Reshaping a nanobody interface against an ABM domain protein

The starting design was a 126-residue nanobody that lay against an ABM domain-containing protein from an unclassified Chloroflexota bacterium, holding it mainly through CDR3. Structures and outcomes alike were computed, so every statement about binding is a prediction from a modelled interface.

Target sequence: MGENNMVVVQNRITAPASMAERIEHGFGQHSNLNEQPGFVSFKLLKATQAPGVAEDEVLYIASTEWESMEAYEAWRSGDAFARAHSGGQGPMRATLEIFEVKVTR

Starting nanobody: QVQLVESGGGLVQAGGSLRLSCAASGRTLSNYIIGWFRQAPGKEREIVGAIIWSSGRTYYADSVRGRVTISRDYAQNTVYLQMNSLKPEDTAVYYCAALDDLLYPFLESPYLYLYWGQGTQVTVSS

Predicted structure:
């Protein structure tokens, strides 16, 4: 049985529906993520059914998967836990959640 | 809301230097990355470099690496772009913009920056 220390880091993004194309295009642009040690995958998820999402809003999750918390923290320059963020104060609001992967099948 | 104003553009000879300023108002920059972008006629807006306001850590695009330096004046809420060894291909409108620093991996994408200045023209003559 191999060790699984993987973590998933999610930015939950709420924005006006008018920003949907801009957000999807923005996250689809080139980034250095695939070159980062310990990076596994990225997905931008759009909610199609979620409680509390207004008809004029969209909800996205920008989800990154990492081999370990250490790999994620190295990428964030060791700064990930020092800041509390309210997710911005403009029309696009983001919050950060970090999860350990406990089961994979 | 963050309001950004660029200044310092102008005409300069190839090989010369220029310093651009990006003055911010409206709120503190503590949770933002400030990016410098440029757009030449007929081309898409491209990143030049960026600075994480809280830490002072910088990023530079390969096309300008070694020729530019980004710095901040914490007290004046201002970011600077120092450009040296300027070339005619550096001719463009230069913009500063602000990004939520949680989106750091995507700092090269202009589409995720919410607040933009009006731009300042830089013209490099041969």
């Amino acid at each position: 049985m191999g060790e699984n220390n993987m973590v998933v880091v999610q930015n939950r993004i709420t924005a006006p529906a008018s920003m949907a194309e801009r957000i999807e295009h923005g996250f689809g642009q080139h980034s250095n993520l695939n070159e980062q040690p310990g990076f596994v995958s990225f997905k931008l998820l759009k909610a199609t059914q979620a409680p509390g999402v207004a008809e004029d809003e969209v909800l996205y999750i920008a989800s990154t998967e990492w081999e370990s918390m250490e790999a994620y923290e190295a990428w964030r320059s060791g700064d990930a836990f020092a800041r509390a963020h309210s997710g911005g104060q403009g029309p696009m609001r983001a919050t950060l959640e970090i999860f350990e992967v406990k089961v994979t099948r | 809301q963050v309001q950004l104003v660029e200044s310092g553009g102008g005409l300069v000879q190839a090989g010369g230097s220029l310093r651009l300023s990006c003055a911010a108002s409206g709120r503190t920059l503590s949770n933002y990355i400030i990016g410098w972008f440029r757009q030449a006629p007929g081309k898409e807006r491209e990143i030049v470099g960026a600075i994480i306001w809280s830490s002072g850590r910088t990023y530079y695009a390969d096309s300008v690496r070694g020729r530019v330096t980004i710095s901040r004046d914490y007290a004046q809420n201002t970011v600077y772009l120092q450009m040296n060894s300027l070339k005619p291909e550096d001719t463009a409108v230069y913009y500063c913009a602000a990004l939520d620093d949680l989106l750091y991996p995507f700092l090269e994408s202009p589409y995720l920056y919410l607040y933009w200045g009006q731009g300042t023209q830089v013209t490099v003559s041969s």

Residues are numbered sequentially along each chain, without an antibody numbering scheme. The binder's L103, P105, F106 and L112 covered a largely hydrophobic patch that included the target's F27, L33, F42 and W75. Binder residues 109, 111 and 113 formed hydrogen bonds along the target helix bearing R22, H25 and G26. This was the first working design, the best so far, against which mutants were compared.

The first mutant carried R27->N in CDR1, where the arginine touched and hydrogen-bonded to the target's Q89. It was predicted to bind just as strongly, and was set aside. Asparagine kept both interactions, suggesting that neither length nor charge was needed there.

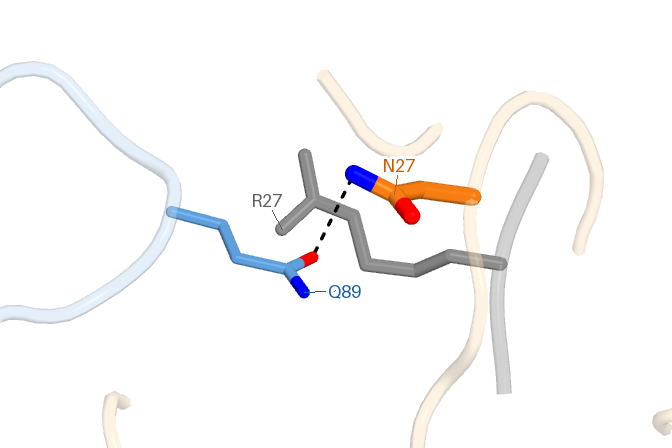
R27->N beside the target's Q89, with the old side chain gray, the new one orange and target residues blue. Throughout, dashed lines are the polar contacts of just the one model drawn; the text goes by what most predictions agree on, which may be fewer bonds.

The next combined N31->K/I52->T/L102->N/Y111->D. N31 and I52 had no steady contacts, L102 rested on the target's H85 and L96, and Y111 lay along its helix around H25. Predicted binding was stronger, and this became the working design. K31 reached the target's H85 and S86, T52 hydrogen-bonded to D79, and D111 kept the bonds to R22 and H25. N102 bonded to H85 and A94, and through its backbone to N11. The added hydrogen bonds probably helped, though no single swap could be credited.

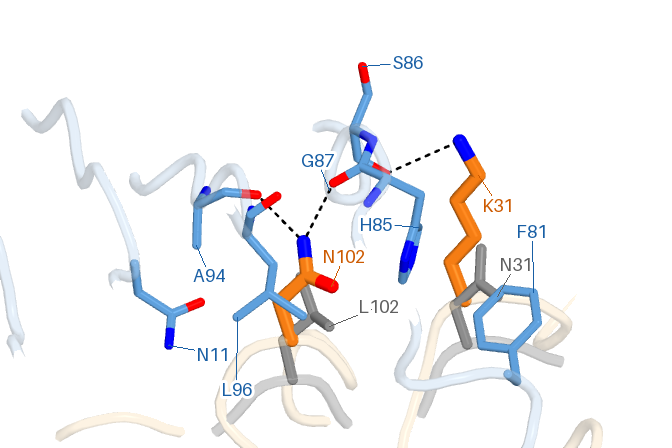
L102->N and N31->K near the target's N11, H85, S86, A94 and L96.

D111->W replaced an aspartate bonded to the target's R22 and H25. Modelled binding was essentially unaltered, and aspartate stayed. Tryptophan preserved both bonds and spread over G26 and Q29, but the extra surface apparently added little.

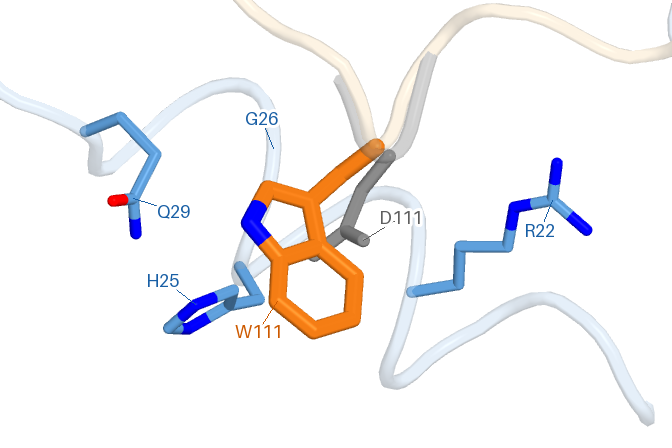
D111->W with the target's R22, H25, G26 and Q29.

In Y59->T/D100->L/L103->I, the old tyrosine only grazed the target's N32, the aspartate bonded to the G88 backbone, and the leucine touched N11 and A94. Predicted affinity was lowered, and the swaps were dropped. T59 made no steady contact, L100 lay against G88, M92 and R93 without the hydrogen bond, and I103 met F27 instead. Isoleucine's branching may have fitted poorly, but the effects could not be separated.

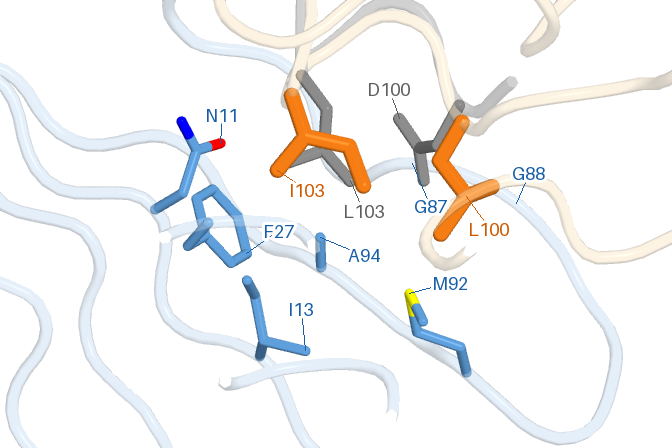
L103->I and D100->L near the target's N11, F27, G88, M92 and A94.

N102->R altered the asparagine that bonded to the target's N11, H85 and A94 and touched L96. The mutant was predicted to bind worse and was discarded. Arginine still bonded to the H85 and A94 backbones but lost N11 and L96, and the binder's L103 slipped off A94. The longer side chain probably displaced the loop from these target strands.

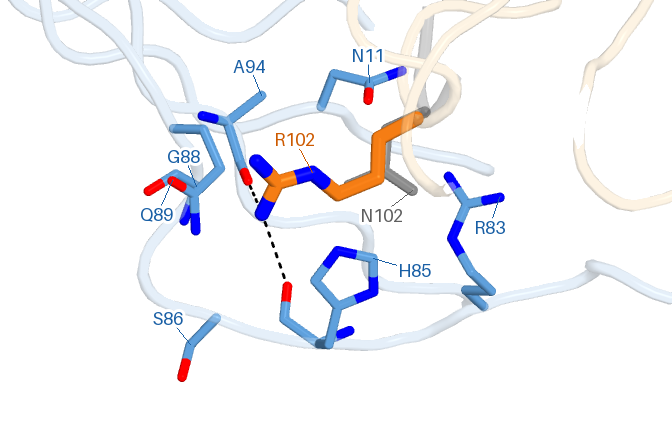
N102->R among the target's N11, H85, S86 and A94.

L103->A/F106->W/L114->G/Y115->K changed four CDR3 residues. L103 touched the target's N11 and A94, F106 met F27, L33 and F42, L114 rested on P91, and Y115 bonded to the Q89 backbone. Predicted interaction was strongly disfavoured, and the mutant was abandoned. It could not be placed reliably on the target, so no contacts explained the result. Trimming two leucines while enlarging an aromatic may have spoiled the hydrophobic fit.

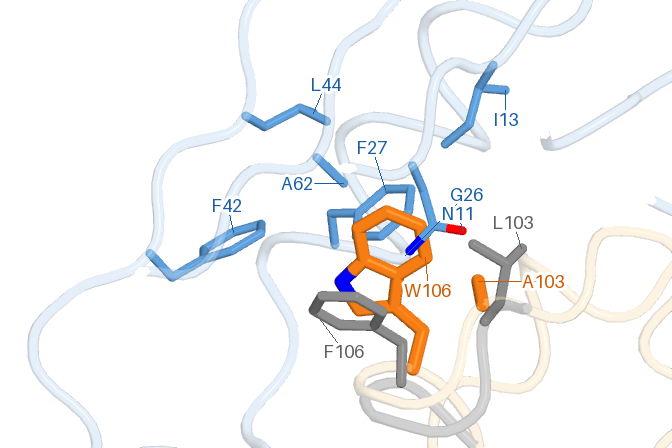
F106->W and L103->A laid onto the earlier design's pose, near the target's N11, I13, F27 and F42.

Another mutant carried K31->T/R57->K/L103->F/D111->W. K31 contacted the target's H85 and S86, R57 bonded to the backbone from W75 to S77, L103 touched N11 and A94, and D111 held R22 and H25. It was expected to bind less strongly and was not kept. F103 added contacts with I13, F27 and M92, but T31 and K57 lacked their predecessors' hydrogen bonds, and the binder's N102 lost one to H85. Since W111 alone had been neutral, the cost probably lay among the other three swaps.

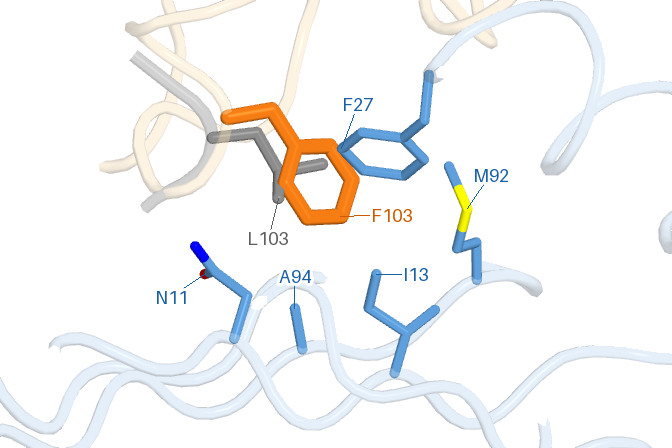
L103->F with the target's N11, I13, F27, M92 and A94.

P105->G/F106->Y/S109->A replaced a proline against the target's L33 and W75, a phenylalanine against F27, L33 and F42, and a serine bonded to G26 and Q29. Computed binding was stronger, making this the working design. Y106 lay among the target's F27, H30, F42 and W75, while G105 and A109 made only glancing contact. Glycine's flexibility may have let the tyrosine settle into this aromatic cluster, although the swaps were not tested separately.

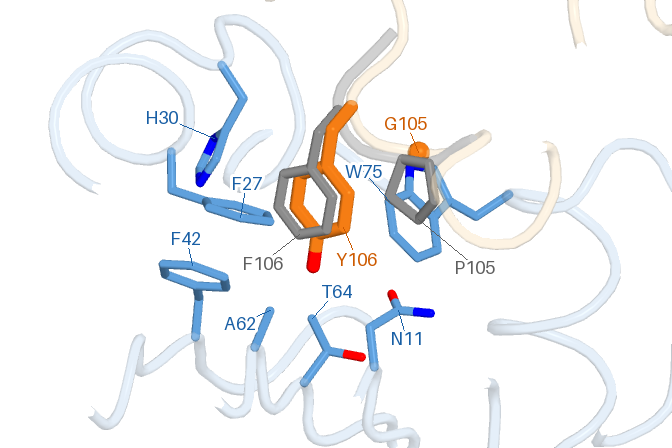
F106->Y and P105->G near the target's F27, H30, F42 and W75.

N102->L restored the original leucine where asparagine bonded to the target's N11, H85 and A94. Modelled binding was impaired, so asparagine stayed. Leucine kept the backbone bond to N11 and several close contacts, but lost the bonds to H85 and A94. Taken with the arginine mutant, this suggested a site suited to a compact polar side chain.

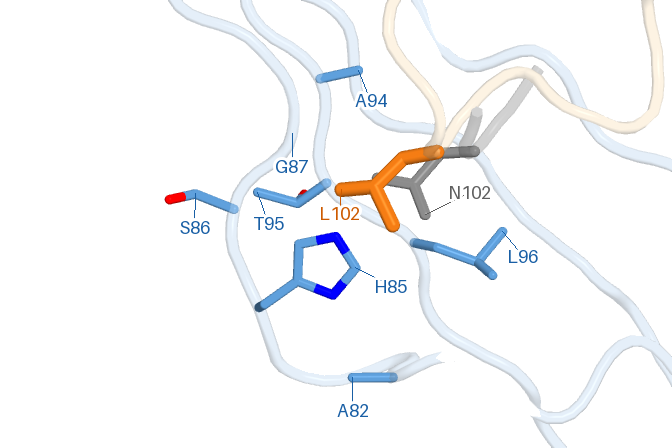
N102->L with the target's H85, G87, A94, T95 and L96.

In R57->T/Y106->M/E108->Q, the arginine had bonded to the target's S77, the tyrosine had occupied the aromatic cluster, and the glutamate had brushed S31 and N32. Predicted affinity fell, and none was retained. T57 bonded to D79 instead, and Q108 remained peripheral. M106 touched only F27, so losing the ring was a plausible cause, though not an isolated one.

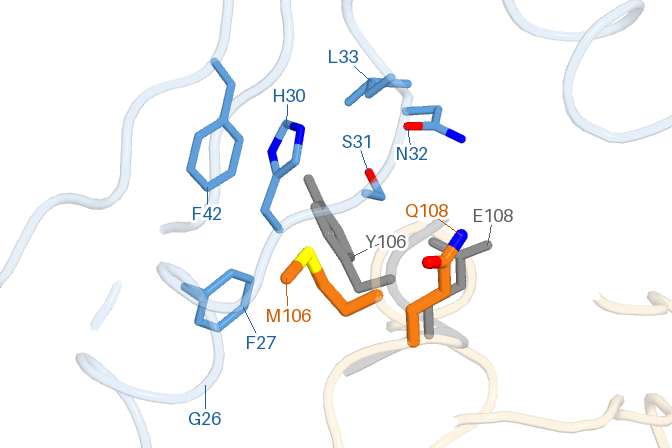
Y106->M and E108->Q near the target's F27, H30, N32 and F42.

D100->N/G105->P/Y106->F changed an aspartate bonded to the target's G88 and A94 backbones, a glycine grazing W75, and the tyrosine in the cluster. The mutant was predicted to bind far worse and was rejected. N100 and P105 made only faint contacts, and F106 regained L33 but lost H30 and W75. Reverting positions 105 and 106 may have undone the earlier fit, with an unknown contribution from position 100.

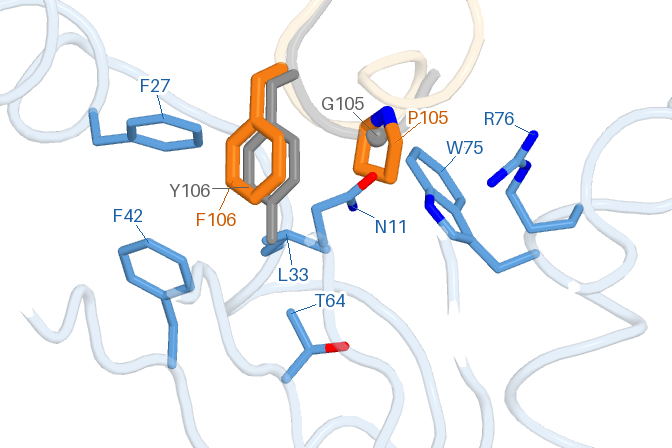
Y106->F and G105->P near the target's F27, L33, F42 and W75.

G105->L changed only the glycine grazing the target's W75. Predicted interaction was favoured, and this became the working design. Leucine nestled against V9, Y72 and W75, and the binder's neighbouring Y104 gained a hydrogen bond to Y72. The side chain apparently filled a hydrophobic recess that glycine left empty and proline had only partly reached.

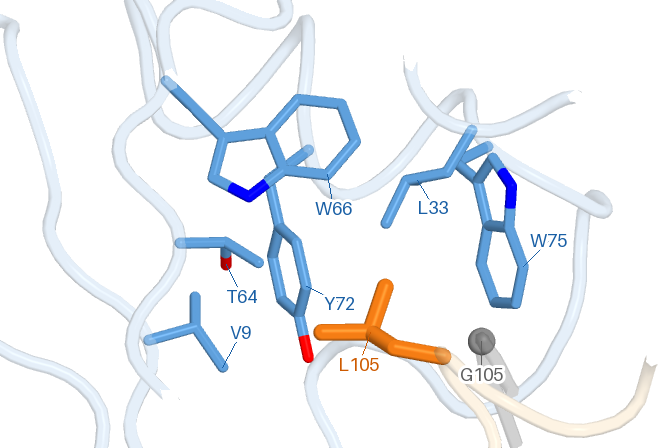
G105->L with the target's V9, W66, Y72 and W75.

K31->N/D100->S/L105->G replaced that leucine, the lysine bonded to the target's S86, and the aspartate bonded to G88 and A94. It was expected to bind much less strongly and was dropped. All three new residues made only fleeting contact, and the binder's Y104 lost Y72. Emptying the recess probably accounted for part of the decline, given the preceding single swap.

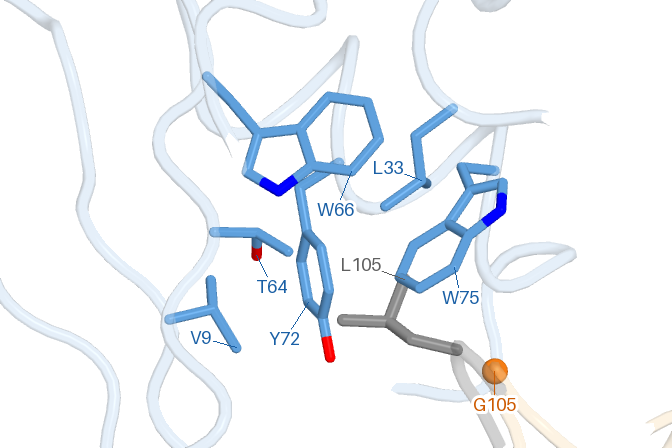
L105->G with the target's V9, W66, Y72 and W75.

Y104->I removed a tyrosine that bonded to the target's Y72 and touched W75 and A80. Predicted binding was on par with the working design, which stood. Isoleucine lay against W75 and R76 instead, suggesting that the bond to Y72 was dispensable.

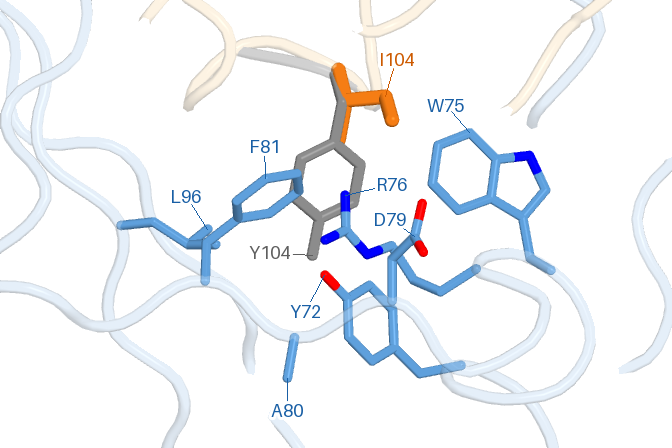
Y104->I near the target's Y72, W75, R76 and A80.

Y104->E put an acid in place of the same tyrosine beside the target's Y72 and W75. Modelled binding was again about the same, and tyrosine remained. Glutamate kept contact with W75 and formed a salt bridge with R76. The position seemed able to trade one kind of interaction for another.

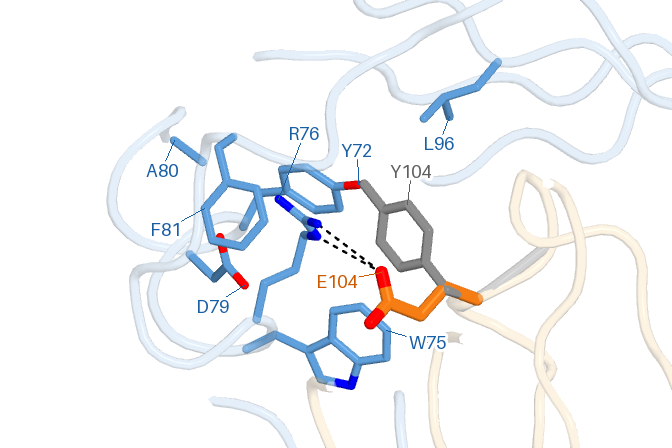
Y104->E near the target's Y72, W75, R76 and A80.

D100->T replaced the aspartate bonded to the target's G88 and A94 backbones. Predicted affinity was neither raised nor lowered, and the swap was not adopted. Threonine lost both bonds, while the binder's S54 and S55 gained contacts with the target's D79. These may have compensated, but the result cautioned against blaming position 100 for the earlier declines.

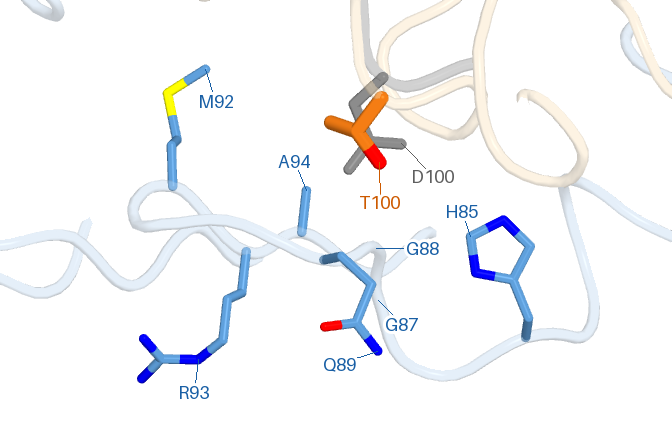
D100->T near the target's H85, G88 and A94.

The best design overall was therefore the G105->L mutant, which differed from the start by N31->K/I52->T/L102->N/P105->L/F106->Y/S109->A/Y111->D. It was predicted to bind far better than the starting nanobody, with moderate confidence in its modelled interface.

Final nanobody: QVQLVESGGGLVQAGGSLRLSCAASGRTLSKYIIGWFRQAPGKEREIVGAITWSSGRTYYADSVRGRVTISRDYAQNTVYLQMNSLKPEDTAVYYCAALDDNLYLYLEAPDLYLYWGQGTQVTVSS

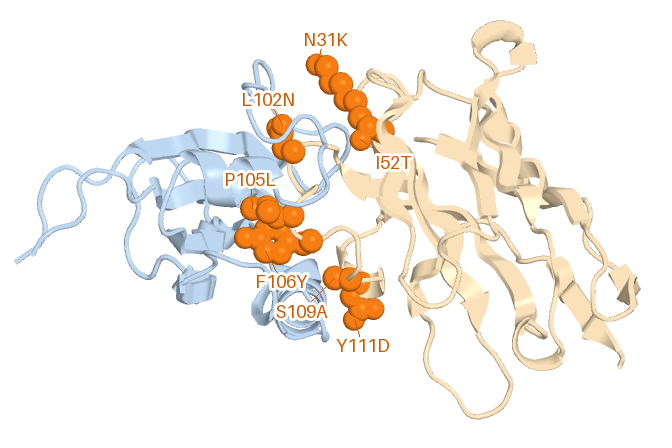
The whole final complex, with the target pale blue, the binder pale orange and side chains that differ from the start as orange spheres.

Against this target, the predictions favoured a CDR3 with asparagine at 102, hydrogen-bonding to the target backbone around A94, and leucine at 105, filling the recess formed by the target's V9, Y72 and W75. Single swaps supported both. Combined swaps pointed less firmly to leucine at 103 beside the target's N11 and A94, tyrosine at 106 against F27 and F42, and long basic residues at 31 and 57 reaching S86 and S77. Binder positions 27, 100, 104 and 111 tolerated the single swaps tried. The predictions argued against arginine or leucine at 102, leaving 105 without a side chain, and changing several hydrophobic CDR3 anchors drastically at once.